# Minibinder mutations against the exodeoxyribonuclease 7 small subunit

The target was the exodeoxyribonuclease 7 small subunit from Alphaproteobacteria.

Target sequence: MSDQTEMEKEISQMSFEQALEALEEIVDSLESGNVALEQSIQIYQRGNLLRLHCEAKLKDAQSKIEKITGEGDGGAGDGGAGDGENPGTEPLDIG

Starting binder sequence: SERERLERQLERAQRAFEEAREEIRSSGSVSEEETEAFIRAASRFLRAAIARIKYLFLQRLSQ

Predicted structure:
Amino acid sequence: MSDQTEMEKEISQMSFEQALEALEEIVDSLESGNVALEQSIQIYQRGNLLRLHCEAKLKDAQSKIEKITGEGDGGAGDGGAGDGENPGTEPLDIG
Amino acid sequence: SERERLERQLERAQRAFEEAREEIRSSGSVSEEETEAFIRAASRFLRAAIARIKYLFLQRLSQ
């Protein structure tokens, strides 16, 4: 089994905040000096996967918000439409 | 806009990184200077990506 597949599995289980923090640590490692080329390539590969994971989490959260809020018209049920709810309570898509 | 500025910066950093990676791949022996350039380009690319990710995240919190 390839090392990249295990890395992808590990990363897929991370939350957005975990992945972002890990990505910042990756950059710190690259900038620390004393990194051989082979190590820097492996460090970069992990960083790139973390980047993609963060972006996927943001895209997934946006899709969920569009499903919840994008039906604010007077069409089908209105129990969850935006009118009965204070606007100040629905800015969060993660919370 | 700020979003477009960050996206252009990310695109430039990504292209610079891809060029540095190709220089390493095409080189018969890799110098210390080429290694440092690769690391700098990789770091700049990932930092630009982090900046965009944080911007998009903050945008969602303000909506």

Every structure and every effect on binding described here was computed, not measured in an experiment.

## Trial 1: Lys54Arg

For the binder carrying Lys54Arg, predicted association with the target was on par with the reference, meaning the best design so far, here the starting binder. Like lysine, arginine at this site in the binder's second helix lay against target Leu20 and formed a salt bridge with target Glu24. Elsewhere, binder Arg52 lost its salt bridge to target Glu55 at no evident net cost. The mutation was not kept.

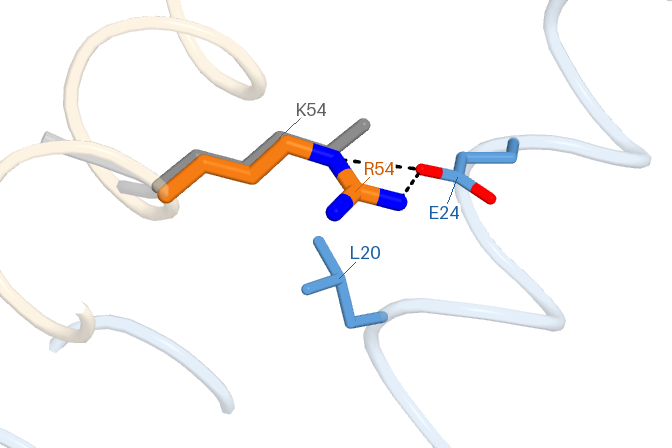
Lys54Arg beside target Leu20 and Glu24, with the old side chain in gray, the new one in orange and target residues in blue. In every panel, a dashed line is a polar contact in that particular model; some don't hold up in repeat predictions, and the text doesn't count them.

## Trial 2: Phe45Arg

The Phe45Arg mutation severely compromised predicted affinity and was discarded. Binder Phe45, in the second helix, had rested against target Tyr44 and Arg51. The variant could not be placed reliably on the target, so its contacts were unknown. Putting a positive charge in place of a nonpolar ring next to target Arg51 was a plausible cause.

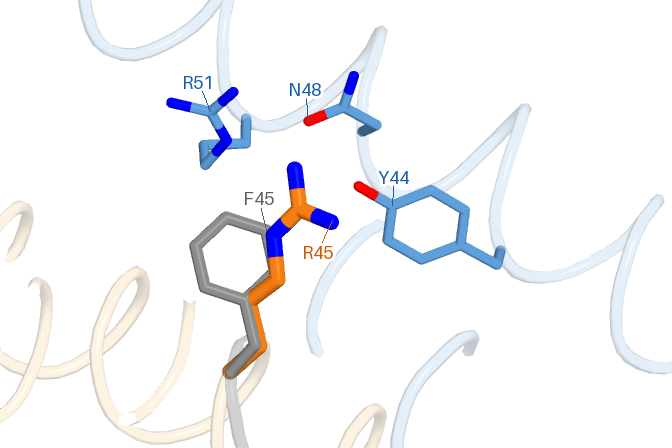
Phe45Arg, with the variant overlaid on the earlier design's pose, near target Tyr44, Asn48 and Arg51.

## Trial 3: Arg47Leu/Ile53Gly

With Arg47Leu/Ile53Gly in the binder, affinity was expected to fall sharply. Binder Arg47 had touched target Val27 and paired with Glu31, while binder Ile53 had nestled among target Phe16, Cys54, Glu55 and Leu58. No trustworthy arrangement of the new complex emerged. Leucine cannot form a salt bridge, and glycine both removes packing surface and destabilizes helices, so either mutation could have been responsible. Both were dropped.

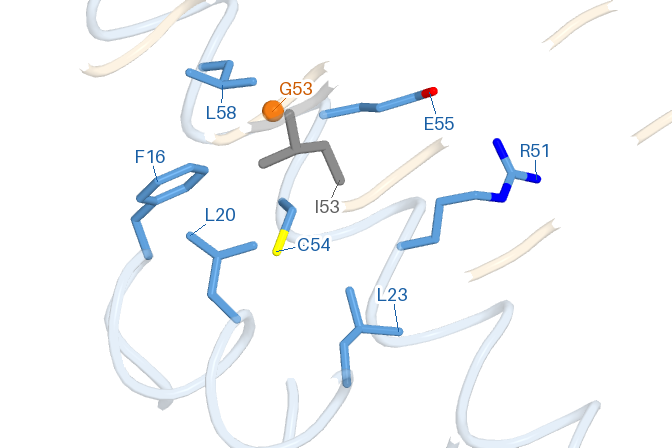
Ile53Gly among target Phe16, Leu20, Leu23, Arg51, Cys54, Glu55 and Leu58.

## Trial 4: Val30Pro/Phe38Tyr

Per the model, binding after Val30Pro/Phe38Tyr moved upward, and this variant became the reference. Binder Pro30, in the loop between the helices, touched target Leu37 as valine had. Binder Tyr38, in the second helix, retained the phenylalanine's contacts with target Leu37, Ser40 and Ile41. The unchanged contacts did not explain the gain. Proline may have stiffened the loop, or the tyrosine hydroxyl may have suited a partly polar site, but neither mutation was tested alone.

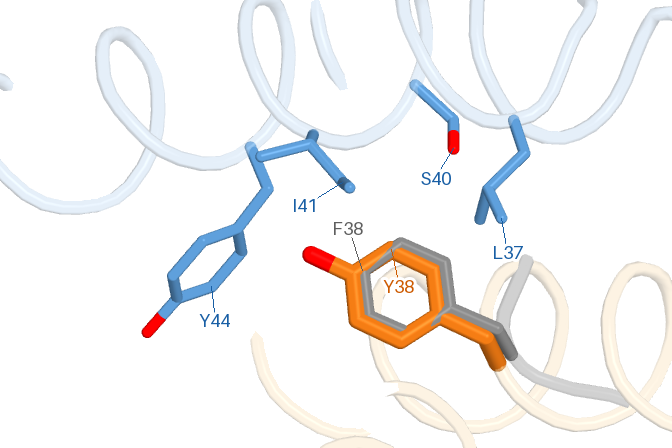
Phe38Tyr with target Leu37, Ser40, Ile41 and Tyr44.

## Trial 5: Pro30Leu

The effect of Pro30Leu on predicted binding was strongly detrimental. Leucine still reached target Leu37, but binder Ile24 no longer did, and binder Ser43 stopped packing against target Glu31. A new contact between binder Ile50 and target Val27 did not compensate. A longer, more flexible residue may have disturbed how the loop and first helix closed around target Leu37. Proline stayed.

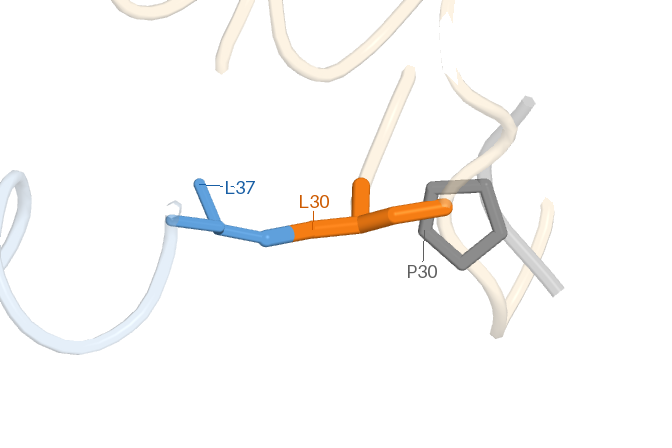
Pro30Leu next to target Leu37.

## Trial 6: Arg60Leu

For the binder carrying Arg60Leu, modelled association was favored over the reference. In the reference, Arg60, near the end of the binder's second helix, had touched target Ala61. Leucine instead settled against target Gln62 and Ile65, and binder Ser43 traded its packing contacts for a hydrogen bond to target Glu31. This uncharged patch of the target probably suited a nonpolar side chain better than a long, charged one. Arg60Leu joined Val30Pro/Phe38Tyr in the new reference.

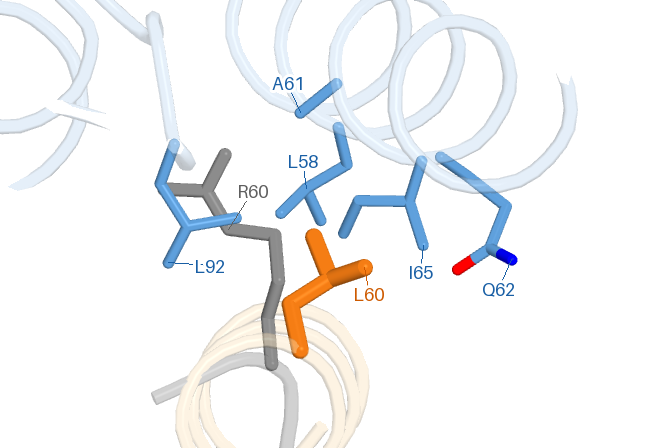
Arg60Leu with target Leu58, Ala61, Gln62, Ile65 and Leu92.

## Trial 7: Ile24Thr/Ala49Phe

The Ile24Thr/Ala49Phe mutations compromised computed affinity and were not kept. Binder Thr24, in the first helix, still touched target Leu37. Binder Phe49 reached target Leu23, Cys54 and Glu55 as well as the alanine's partner, Arg51, while binder Ile53 lost contact with target Glu55. The ring may have crowded an already filled region, or polar threonine may have been a poor match for leucine. The trial could not separate the two.

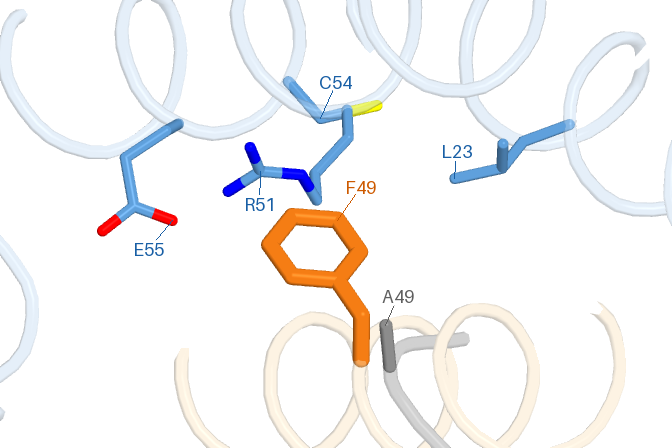
Ala49Phe with target Leu23, Arg51, Cys54 and Glu55.

## Trial 8: Phe17Trp/Lys54Tyr

With Phe17Trp/Lys54Tyr in the binder, affinity was predicted to hold steady, and the reference stood. Binder Trp17, in the first helix, leaned on target Tyr44 as phenylalanine had. Binder Tyr54 made no lasting target contact, giving up both Leu20 and the salt bridge to Glu24. That bridge appeared dispensable, although the larger ring at position 17 or new contacts from binder Ala42 and Ile53 could have masked a loss.

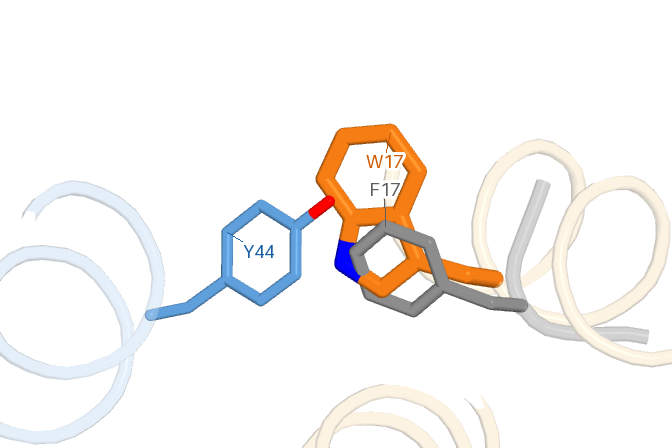
Phe17Trp beside target Tyr44.

## Trial 9: Phe17Leu

Per the model, binding after Phe17Leu moved neither up nor down. Leucine maintained the contact with target Tyr44, which binder Ala42 now also touched, and binder Ile53 gained a contact with target Arg51. An aromatic ring thus seemed unnecessary at binder position 17. The reference kept phenylalanine.

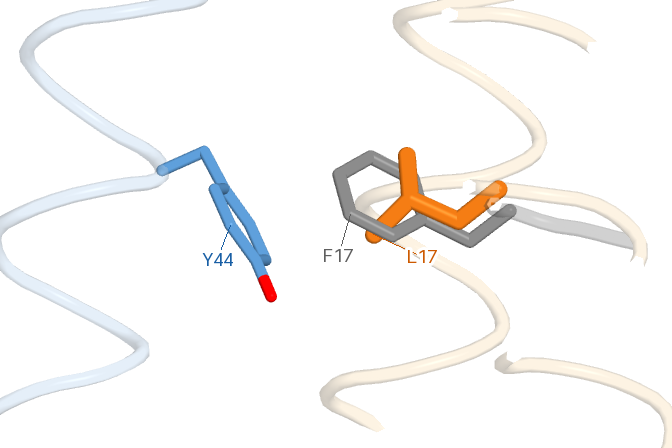
Phe17Leu beside target Tyr44.

## Trial 10: Phe17Tyr/Ile39Val

The computed effect of Phe17Tyr/Ile39Val on binding was neutral. Binder Tyr17 stayed against target Tyr44. In the binder's second helix, the shorter Val39 held on to target Leu30 but no longer reached Ser40, and binder Ser43 lost its hydrogen bond to target Glu31. Preserving the nonpolar contacts may have been enough. Neither mutation was carried forward.

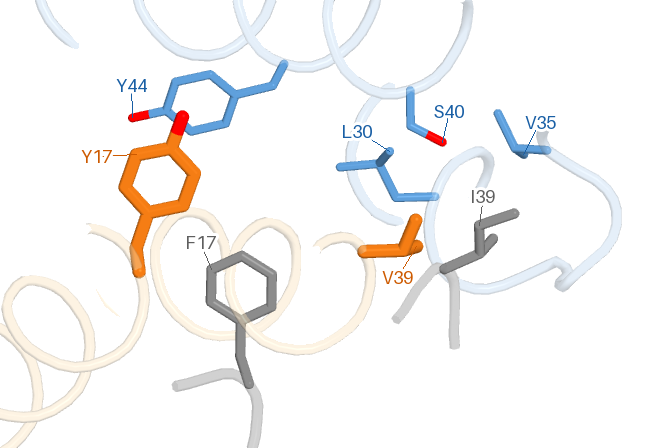
Phe17Tyr/Ile39Val with target Leu30, Val35, Ser40 and Tyr44.

## Trial 11: Leu61Met

The Leu61Met mutation spared predicted affinity for the target. Neither leucine nor methionine at this site near the binder's C-terminus engaged the target consistently, which probably explained why exchanging them mattered so little. The reference was unchanged.

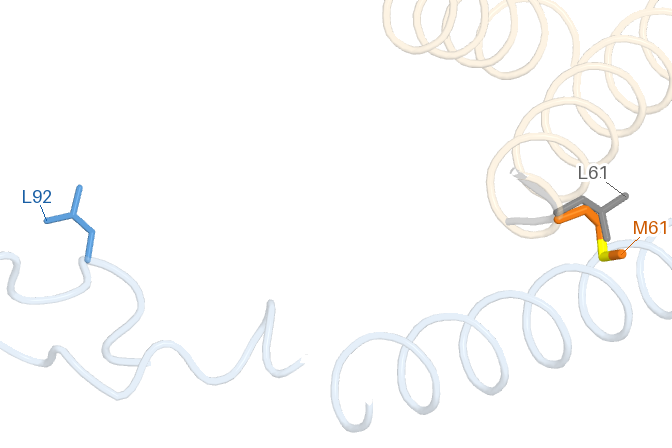
Leu61Met shown with target Leu92.

## Trial 12: Leu60Lys/Leu61Tyr

With Leu60Lys/Leu61Tyr in the binder, affinity was expected to fall, and the pair was rejected. Binder Lys60 kept the contact with target Gln62 but lost Ile65, while binder Tyr61, like the leucine before it, had no stable partner on the target. The hydrogen bond from binder Ser43 to target Glu31 also disappeared. Returning a positive charge to position 60 was the likelier cause, in line with trial 6, though the tyrosine could not be ruled out.

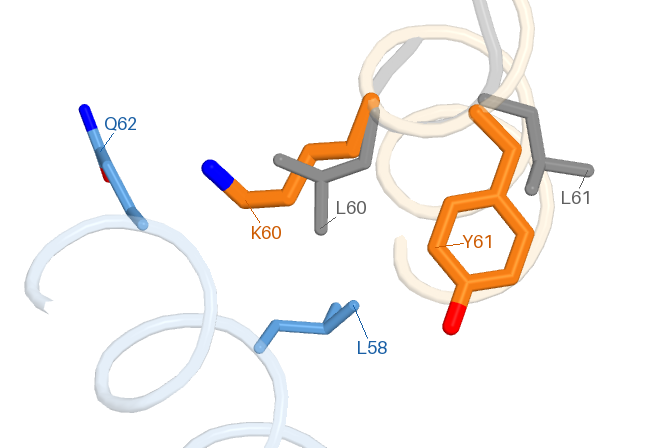
Leu60Lys/Leu61Tyr, with the old binder overlaid on the new pose, near target Leu58 and Gln62.

## Trial 13: Ser43Tyr

For the binder carrying Ser43Tyr, predicted association matched that of the reference. Serine, in the binder's second helix, had hydrogen-bonded to target Glu31, whereas tyrosine lay against target Leu30 and Glu31. The site apparently had room for a ring, whose packing may have offset the lost bond. Serine was retained.

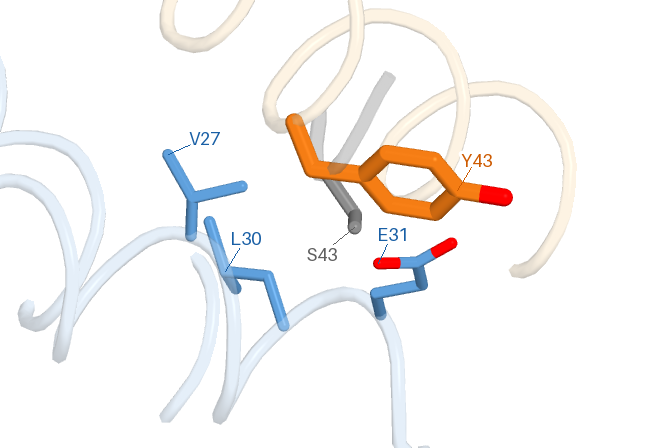
Ser43Tyr with target Val27, Leu30 and Glu31.

## Trial 14: Arg47Gln

The Arg47Gln mutation left modelled affinity about the same and was not adopted. Binder Arg47 had formed salt bridges with target Asp28 and Glu31. Glutamine replaced these with a hydrogen bond to Glu31 and still touched target Val27, so a neutral polar residue seemed sufficient at this acidic patch. This cast suspicion on Ile53Gly in trial 3, without clearing Arg47Leu, whose side chain could not hydrogen-bond.

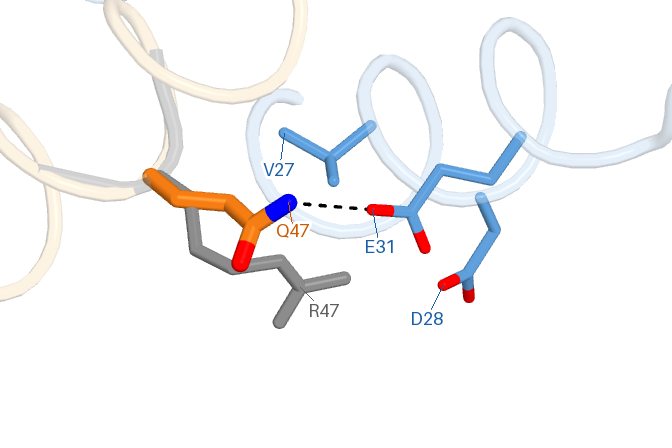
Arg47Gln with target Val27, Asp28 and Glu31.

## Trial 15: Ile24Val/Leu61Val

With Ile24Val/Leu61Val in the binder, affinity was predicted to stay level. Binder Val24 still met target Leu37, and binder position 61 remained without a regular target contact. Valine is branched and nonpolar like isoleucine, which probably let it do the same job at position 24. Neither mutation was kept.

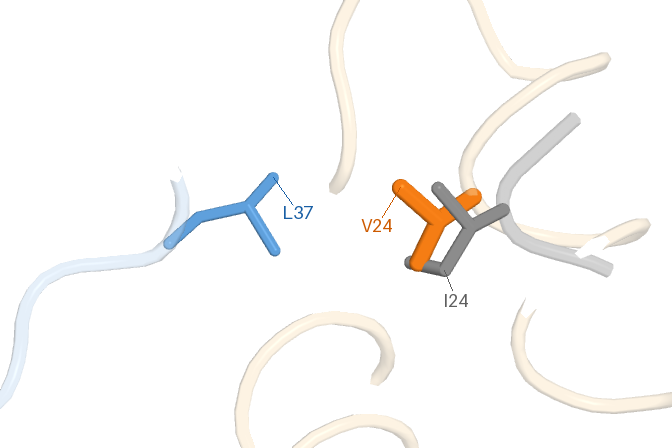
Ile24Val next to target Leu37.

## Trial 16: Phe17Tyr/Phe45Leu

Per the model, binding after Phe17Tyr/Phe45Leu did not move appreciably, so the reference remained. Binder Tyr17 and Leu45 both touched target Tyr44. Leucine lacked the phenylalanine's contact with target Arg51, which binder Ile53 now reached. Set beside Phe45Arg, this suggested that position 45 depended on nonpolar character more than on an aromatic ring.

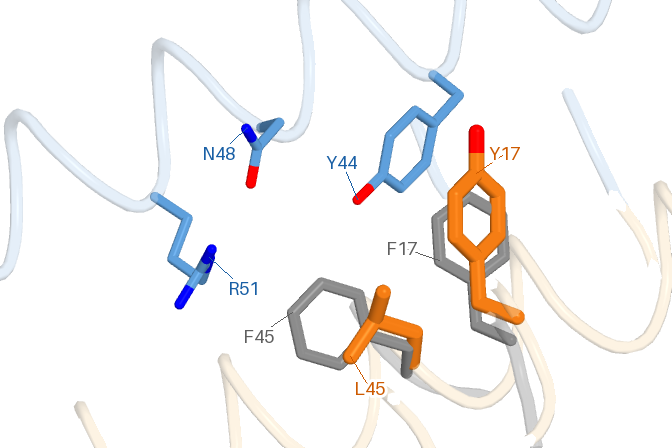
Phe17Tyr/Phe45Leu with target Tyr44, Asn48 and Arg51.

## Trial 17: Tyr38Arg

The effect of Tyr38Arg on computed binding was severely detrimental. Binder Tyr38 had covered target Leu37, Ser40 and Ile41, whereas arginine found no lasting hold on the target. Binder Ile24 and Pro30 also came away from target Leu37. The ring probably organized a hydrophobic cluster that a flexible, charged side chain could not support. The mutation was discarded.

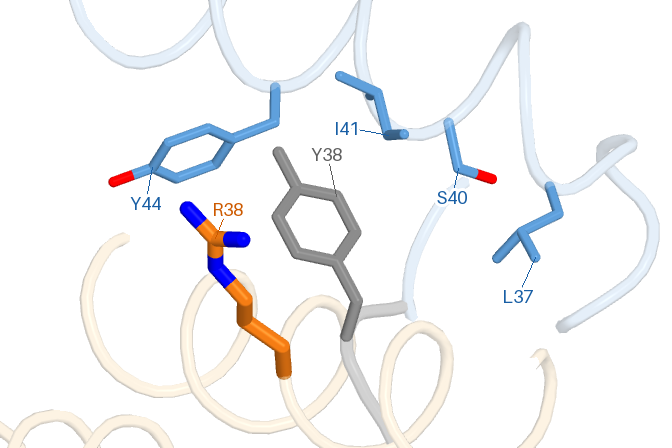
Tyr38Arg with target Leu37, Ser40, Ile41 and Tyr44.

## Trial 18: Leu60Val

For the binder carrying Leu60Val, modelled association was on par with the reference. Leucine had packed against target Gln62 and Ile65, while valine only grazed these and target Leu58, Ala61 and Ile94. Since such light contact sufficed, the benefit at binder position 60 may have come more from removing a long, charged side chain than from tight packing. Leucine stayed.

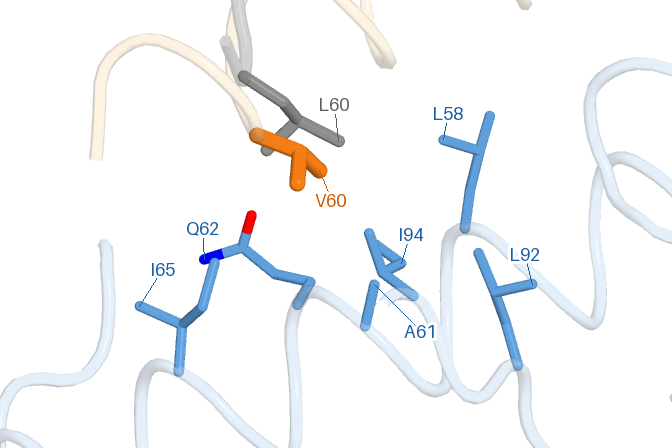
Leu60Val with target Leu58, Ala61, Gln62, Ile65, Leu92 and Ile94.

## Val30Pro/Phe38Tyr/Arg60Leu and the target's preferences

The best design overall carried Val30Pro/Phe38Tyr/Arg60Leu, from trials 4 and 6. It was predicted to bind far better than the starting binder, and its interface was modelled with confidence.

Final binder sequence: SERERLERQLERAQRAFEEAREEIRSSGSPSEEETEAYIRAASRFLRAAIARIKYLFLQLLSQ

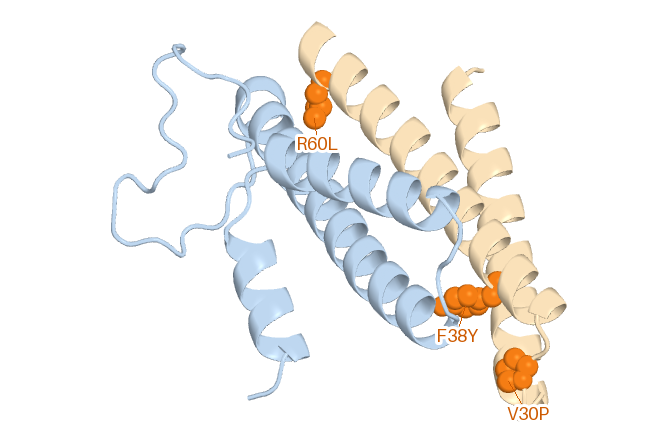
The whole final complex, with the target in pale blue, the binder in pale orange and side chains that differ from the start as orange spheres.

The predictions favored a binder that presented a largely nonpolar face along its second helix. At one end, they favored an aromatic ring at position 38 against target Leu37, Ser40 and Ile41, best seen as tyrosine paired with proline at loop position 30, with isoleucine or valine at 24. In the middle, phenylalanine or leucine at binder position 45 suited target Tyr44. Binder Leu46, Ile50, Ile53 and Phe57 continued the face across target Val27, Leu23, Phe16 and Leu58, though of these only Ile53 was mutated, and never alone. At the far end, leucine or valine was preferred at binder position 60.

The predictions were more permissive elsewhere on the binder. Position 17 accepted leucine or any aromatic residue tried, position 61 made no steady contact, and the polar contacts at 43, 47 and 54 could be exchanged without clear gain or loss. They argued against positive charge at 38, 45 and 60 and against leucine at 30. Less certainly, because these came in pairs, they also argued against glycine at 53, leucine at 47, a bulky ring at 49 and threonine at 24.